# A nanobody against a MarR-type protein

The target was an HTH MarR-type domain-containing protein from Actinomycetes. The site comprised a patch of helices with neighboring strand and loop residues.

Target sequence: MTNTPADEAPRWLDEEERRAWLGLVGIMRRLEQALDTQLRGEGLTHFEYGVMAALSESPQRELRMSALAAYAEGSLSRLSQVVARLERKGYVHRRPDPADGRYTLATLTDEGYAKIVSAAPGHVAEVRRLVFDPLTKAQVRQLGHIGQRILHTIAPDHGDGVHRTDPSR

Starting nanobody: QVQLQESGGGLVQAGGSLRLSCAASGSISSNSTMGWYRQAPGKQRELVAVILVTFTSYADSVKGRFTISRDNAKNTVYLQMDSLRPEDTAVYYCNARGFFRLGPPYWGQGTQVTVSS

Structure prediction before any mutation:
Amino acid sequence: MTNTPADEAPRWLDEEERRAWLGLVGIMRRLEQALDTQLRGEGLTHFEYGVMAALSESPQRELRMSALAAYAEGSLSRLSQVVARLERKGYVHRRPDPADGRYTLATLTDEGYAKIVSAAPGHVAEVRRLVFDPLTKAQVRQLGHIGQRILHTIAPDHGDGVHRTDPSR
Amino acid sequence: QVQLQESGGGLVQAGGSLRLSCAASGSISSNSTMGWYRQAPGKQRELVAVILVTFTSYADSVKGRFTISRDNAKNTVYLQMDSLRPEDTAVYYCNARGFFRLGPPYWGQGTQVTVSS
């Protein structure tokens, strides 16, 4: 032990923490790709699915592009490229916002709405297969709590405003 | 299972305000999509306001007058309704759905809002 032990003795992860970290990294590396693979059978990527899902849940099935980017947690540039692909597929239209032409609206078409409705059951089934079927009810509950706690550390200002942080344990 | 209970409806004069509450039982997180719908007699149910994670969106007919908010600690979603008009008269329903349409919609029983001229 040296004269400045805090600078020379980092708080290494213990064996249990390292095992948990390996599991988390393994999921991070593989889950998005697995979801993309399942959705490719629907002609969509996971990001495209999320964009269509957000629009389908919004009034008039439309959102400003800036709001949609915030929901999808992506850059406006990435979102614009994705929406262009969805337009070519006939699932989304873009138009100037009639209330303020500086903004662009993205609207889900009737075909796009039918597509997201038809794709959702298969996607839910895959999420269950990959993530929730291997878990007990207690593990699912704890996973929800773990996710909320870690996300609060990573993104403390995400959607909190004046609200409490954690609704339960 | 998610159970939703709306409250705060009633009779109000045009120009007045009401605050609707939707208390949720069960596992509703800040990541859940929550919304308010309304249905006037003889009309189809329409989405009025939605809160998706951190983002809110409103139907054009209520923008600037209605505000949706969420208190995750109380597992409750609110709809503040200001500058009410007779055309806002409807049964208002709270709705909850999992993030990315991962589950079926859950509905409350509704609360009546009546705006007299």

All structures and binding effects were computed, and none was tested experimentally. Numbering ran sequentially along each chain, without an antibody scheme.

Initially, the nanobody's CDR2 lay against target Leu63, Ala67 and Tyr71. In CDR3, Arg101 hydrogen-bonded to target Ser56 and formed a salt bridge with target Glu57. Each step modified the template, the best nanobody so far.

## Arg101 and its neighbors

Step 1, Arg101Lys with Leu102Asn, was predicted to impair binding. Lysine kept the charge but lacked arginine's branched hydrogen-bonding group, while asparagine replaced a hydrophobic contact with target Val124. No reliable pose emerged to show which mattered.

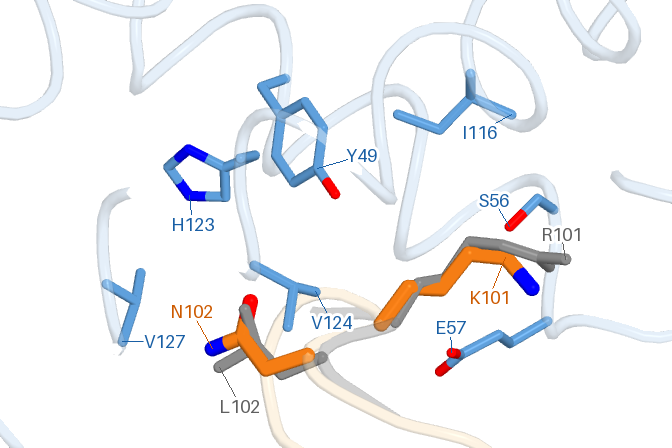
Arg101Lys and Leu102Asn near target Ser56, Glu57 and Val124, with old side chains gray, new ones orange and target residues blue. These views use one predicted model apiece and draw its polar contacts as dashes; some don't hold up in repeat predictions, and the text doesn't count them.

In step 2, Arg101Phe with Leu102Phe came out behind in the prediction. Phenylalanine could not supply arginine's hydrogen bond or salt bridge, a plausible cost, although the nanobody's placement was uncertain.

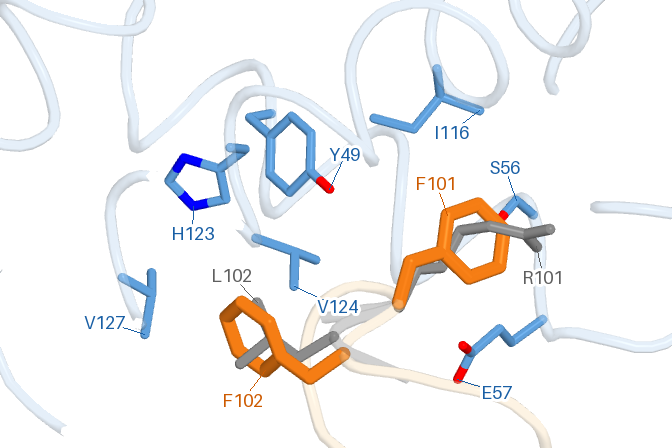
Arg101Phe and Leu102Phe near target Ser56, Glu57 and Val124.

Step 3 paired Thr54Glu with Arg101Phe and was predicted to weaken binding. Besides removing arginine, it put a charge where threonine had rested against target His158 and Gly159. The new contacts could not be established, and the starting nanobody remained the template.

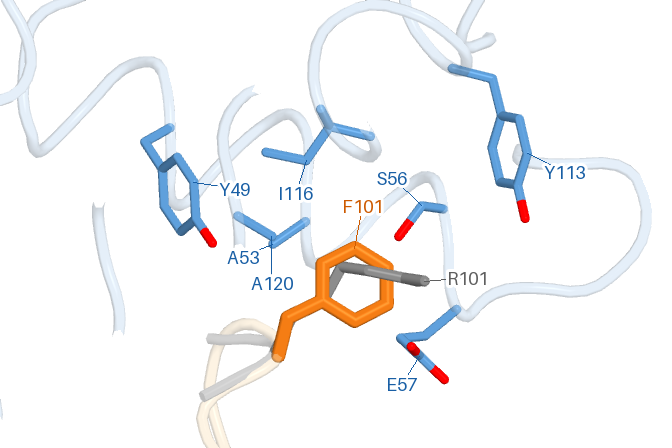
Arg101Phe near target Ala53, Ser56 and Glu57.

## Around target Tyr71 and Gln148

Asn31Gly with Leu52Tyr, step 4, came out ahead in the prediction and became the template. Position 31 had no consistent contact before or after. Tyr52 lay against target Tyr71 as leucine had, its ring perhaps suiting an aromatic partner better. The nanobody shifted, gaining hydrogen bonds from Thr33 to target Tyr71 and from the Arg101 backbone to target Glu57, while its Arg97 and Arg101 lost their salt bridges to that glutamate.

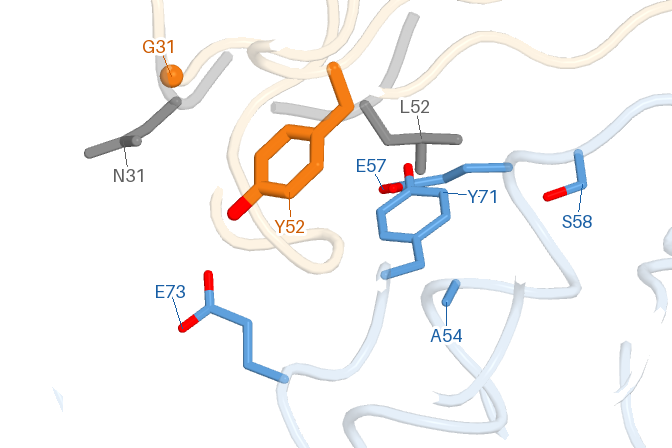
Leu52Tyr and Asn31Gly with target Glu57, Tyr71 and Glu73.

Step 5, Ser30Trp with Phe99Arg, was predicted to improve binding greatly, and both substitutions were kept. Neither old residue had steadily engaged the target in the template. Trp30 laid its broad ring against target Gln148 and Leu151. Arg99 contacted target Tyr71, hydrogen-bonded to its backbone and paired with the negative charge of target Glu73. Elsewhere, nanobody Asp60 reached target Gln60, and the Phe100 backbone bonded to target Glu57. Either substitution could have driven the gain.

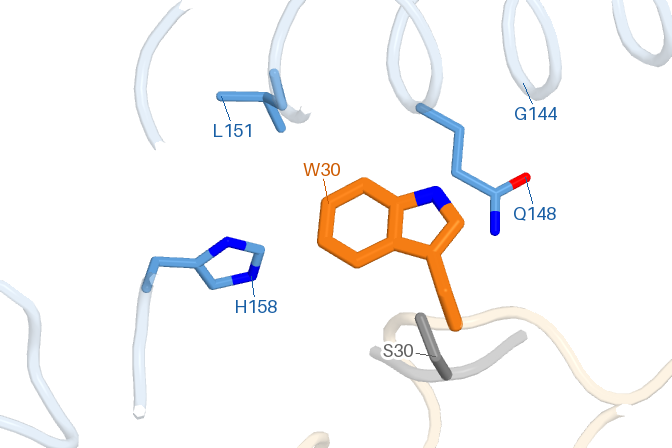
Ser30Trp near target Gln148 and Leu151.

In step 6, Trp30Ser with Phe55Glu left predicted binding about unchanged, so the template stayed. Ser30 only grazed target Gln148 and Asp160. Glu55 met target Ala70 instead of the hydrophobic patch of Leu63, Ala67 and Tyr71. The pose moved and shed hydrogen bonds, so the contacts did not readily explain the tolerance.

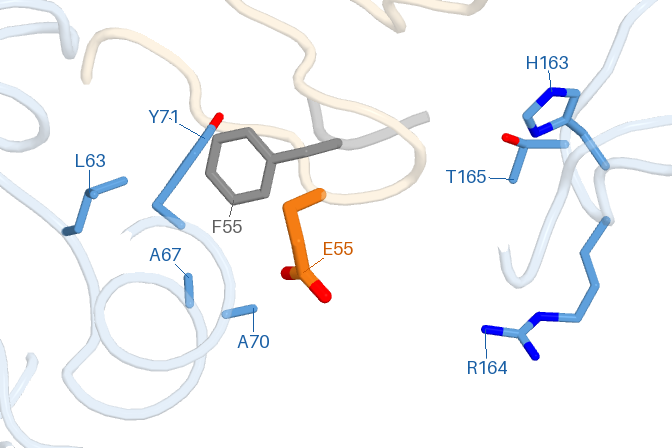
Phe55Glu near target Leu63, Ala67, Ala70 and Tyr71.

Trp30Glu with Arg97Phe, step 7, was predicted to be tolerated, without gain, and was not adopted. Glu30 merely brushed target Gln148, while Phe97 leaned on target Glu57 as arginine had. This suggested that neither the tryptophan nor the charge at 97 was essential.

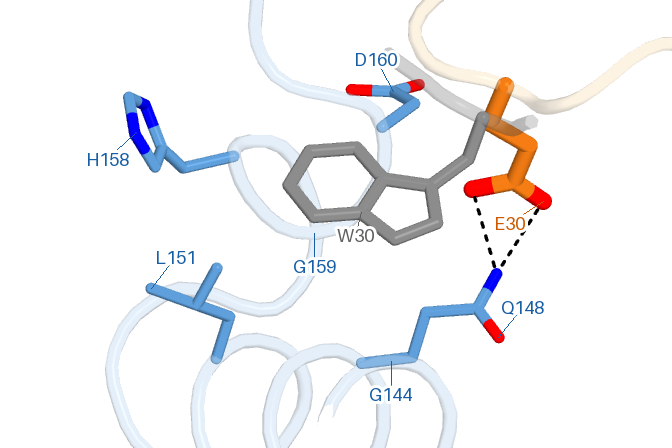
Trp30Glu near target Gln148 and Leu151.

## The margins of CDR1 and CDR3

With Ser32Met and Gly98Tyr in step 8, the nanobody was predicted to bind more tightly and became the template. Position 32 still lacked a lasting contact, and Tyr98 only skimmed target Glu57, like glycine before it. The contacts left the gain unexplained, though replacing a flexible glycine might have steadied CDR3.

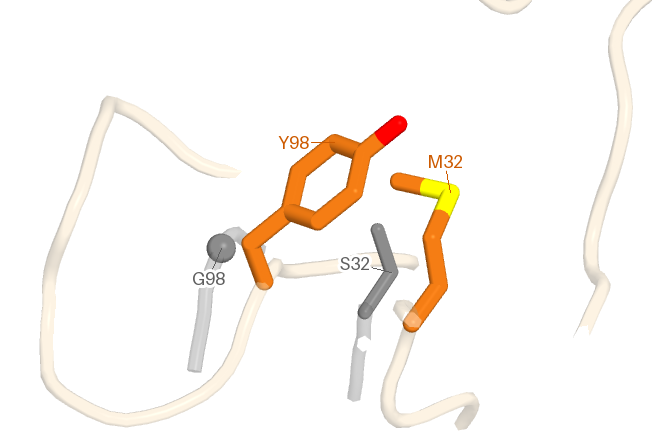
Gly98Tyr and Ser32Met, with no target residue close enough to draw.

## From target Pro59 to Glu73

Step 9, Phe55Lys with Arg99Tyr, came out far behind in the prediction. Lys55 lost target Leu63 and Ala67 and scarcely reached Tyr71. Tyr99 preserved the contacts with target Tyr71 but, being neutral, lost the salt bridge to Glu73. The pose also shifted, breaking hydrogen bonds from nanobody Thr33 and Phe100. Since losing Phe55 had been tolerated once, the missing salt bridge was a plausible contributor.

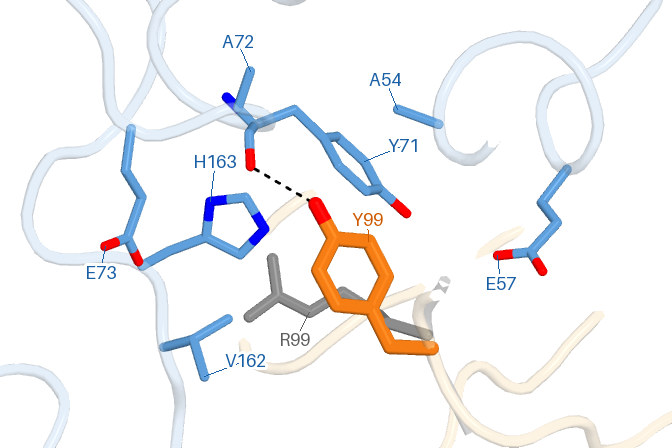
Arg99Tyr near target Tyr71 and Glu73.

Thr56Val with Ala59Ile was predicted to be damaging in step 10. Position 56 made no regular contact in either form, while Ile59 pressed against target Pro59 and Gln60, which alanine had hardly reached. Added contact brought no benefit, and the cause of the loss was unclear.

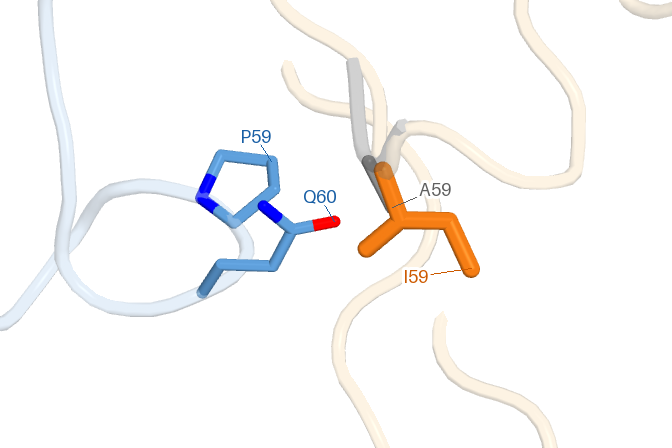
Ala59Ile near target Pro59 and Gln60.

## CDR3 by target Ser56, and the flanking loops

Step 11, Trp30Thr with Arg101Trp, came out level in the prediction and was not carried forward. Thr30 gave up the contacts with target Gln148, Leu151 and Gly159. Trp101 retained a hydrogen bond to target Ser56 and spread across Ala53, Tyr113, Ile116, Val117 and Ala120. Covering this largely hydrophobic surface may have offset any loss at position 30.

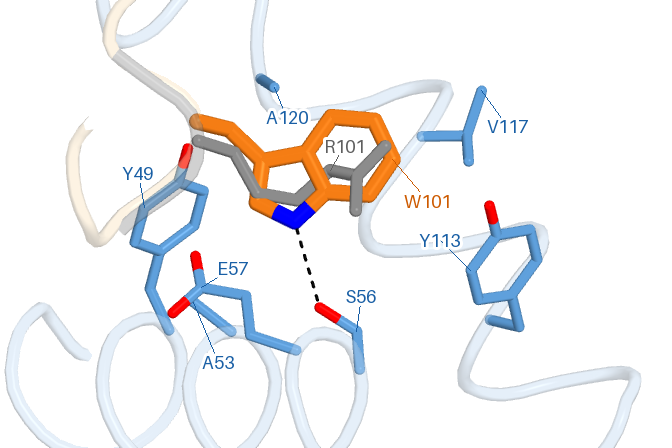
Arg101Trp near target Ala53, Ser56, Tyr113 and Val117.

In step 12, the Phe55Gly and Leu102Arg variant was predicted to bind far more weakly. Glycine left no side chain for target Leu63, Ala67 and Tyr71, and arginine put a charge where leucine had grazed target Val124. Either could have hurt, but there was no dependable pose to inspect.

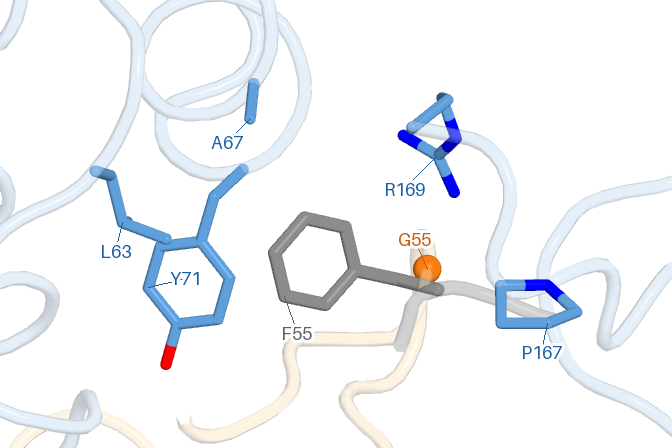
Phe55Gly near target Leu63, Ala67 and Tyr71.

Phe55Ser with Arg101Gly, step 13, was predicted to impair binding. Ser55 kept only a faint contact with target Ala67. Gly101 held the backbone bond to target Glu57 but lost Ser56 and Ile116. New contacts, including a salt bridge from nanobody Arg99 to target Asp160, apparently did not make up for the smaller residues.

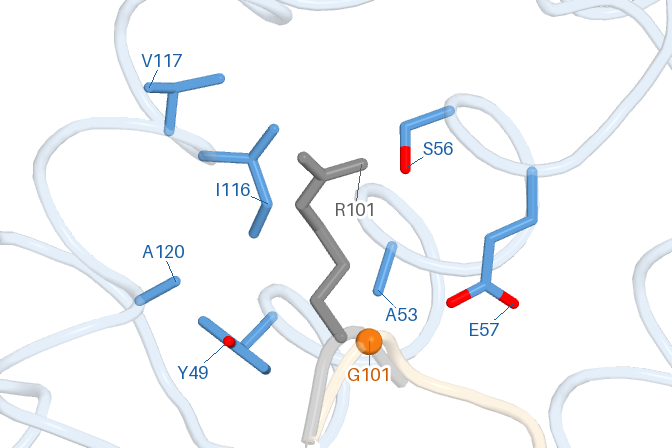
Arg101Gly near target Ser56, Glu57 and Ile116.

Step 14 combined Arg99Ser with Arg101Phe and fell behind in the prediction. The short, neutral Ser99 lost the bonds to target Tyr71 and Glu73. Phe101 covered target Ala53, Ile116 and Ala120 but, unlike tryptophan, touched Ser56 without hydrogen bonding. Packing alone seemed a poor exchange for these polar interactions.

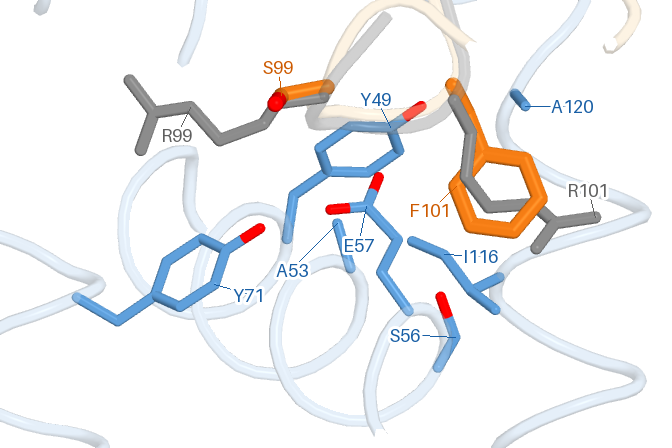
Arg101Phe and Arg99Ser with target Ser56, Tyr71 and Ile116.

For step 15, Trp30Tyr with Arg101Thr, the prediction was weaker binding. Tyr30 lay against target His158 and Gly159, leaving Gln148 and Leu151. Thr101 lost the bonds to target Ser56 and Glu57, and neighboring Phe100 lost its backbone bond to target Tyr49. Given the earlier tolerance at position 30, the CDR3 losses seemed the likelier cause.

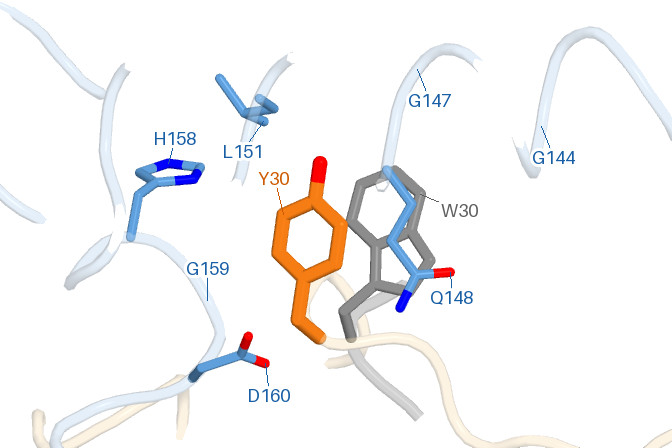
Trp30Tyr near target Gln148, Leu151, His158 and Gly159.

## The whole interface

The best design was the step 8 template, carrying Ser30Trp, Asn31Gly, Ser32Met, Leu52Tyr, Gly98Tyr and Phe99Arg. It came out far ahead of the start in the prediction, with a confidently modeled interface.

Final nanobody: QVQLQESGGGLVQAGGSLRLSCAASGSISWGMTMGWYRQAPGKQRELVAVIYVTFTSYADSVKGRFTISRDNAKNTVYLQMDSLRPEDTAVYYCNARYRFRLGPPYWGQGTQVTVSS

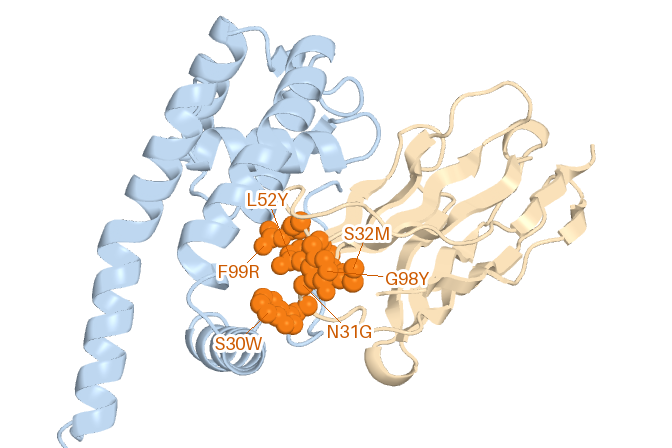
The final complex, with the target pale blue, the nanobody pale orange and side chains differing from the start as orange spheres.

Substitutions came in pairs, so individual preferences remained inferences. The predictions favored a nanobody that surrounded target Tyr71, with aromatic residues at 52 and 55, a hydrogen-bonding Thr33, and an arginine at 99 reaching target Glu73. At 101 they favored a large hydrogen-bond donor, arginine or tryptophan, spanning target Ser56 and Ile116, beside the backbone bonds of nanobody Phe100. Met32 and Tyr98 were jointly favored despite minimal contact, whereas Trp30 appeared replaceable.

The changes to avoid, each predicted to be damaging in combination, were glycine, serine or lysine at 55, loss of the charge at 99, loss of the side-chain hydrogen bond at 101, replacement of Leu102, and Val56 with Ile59.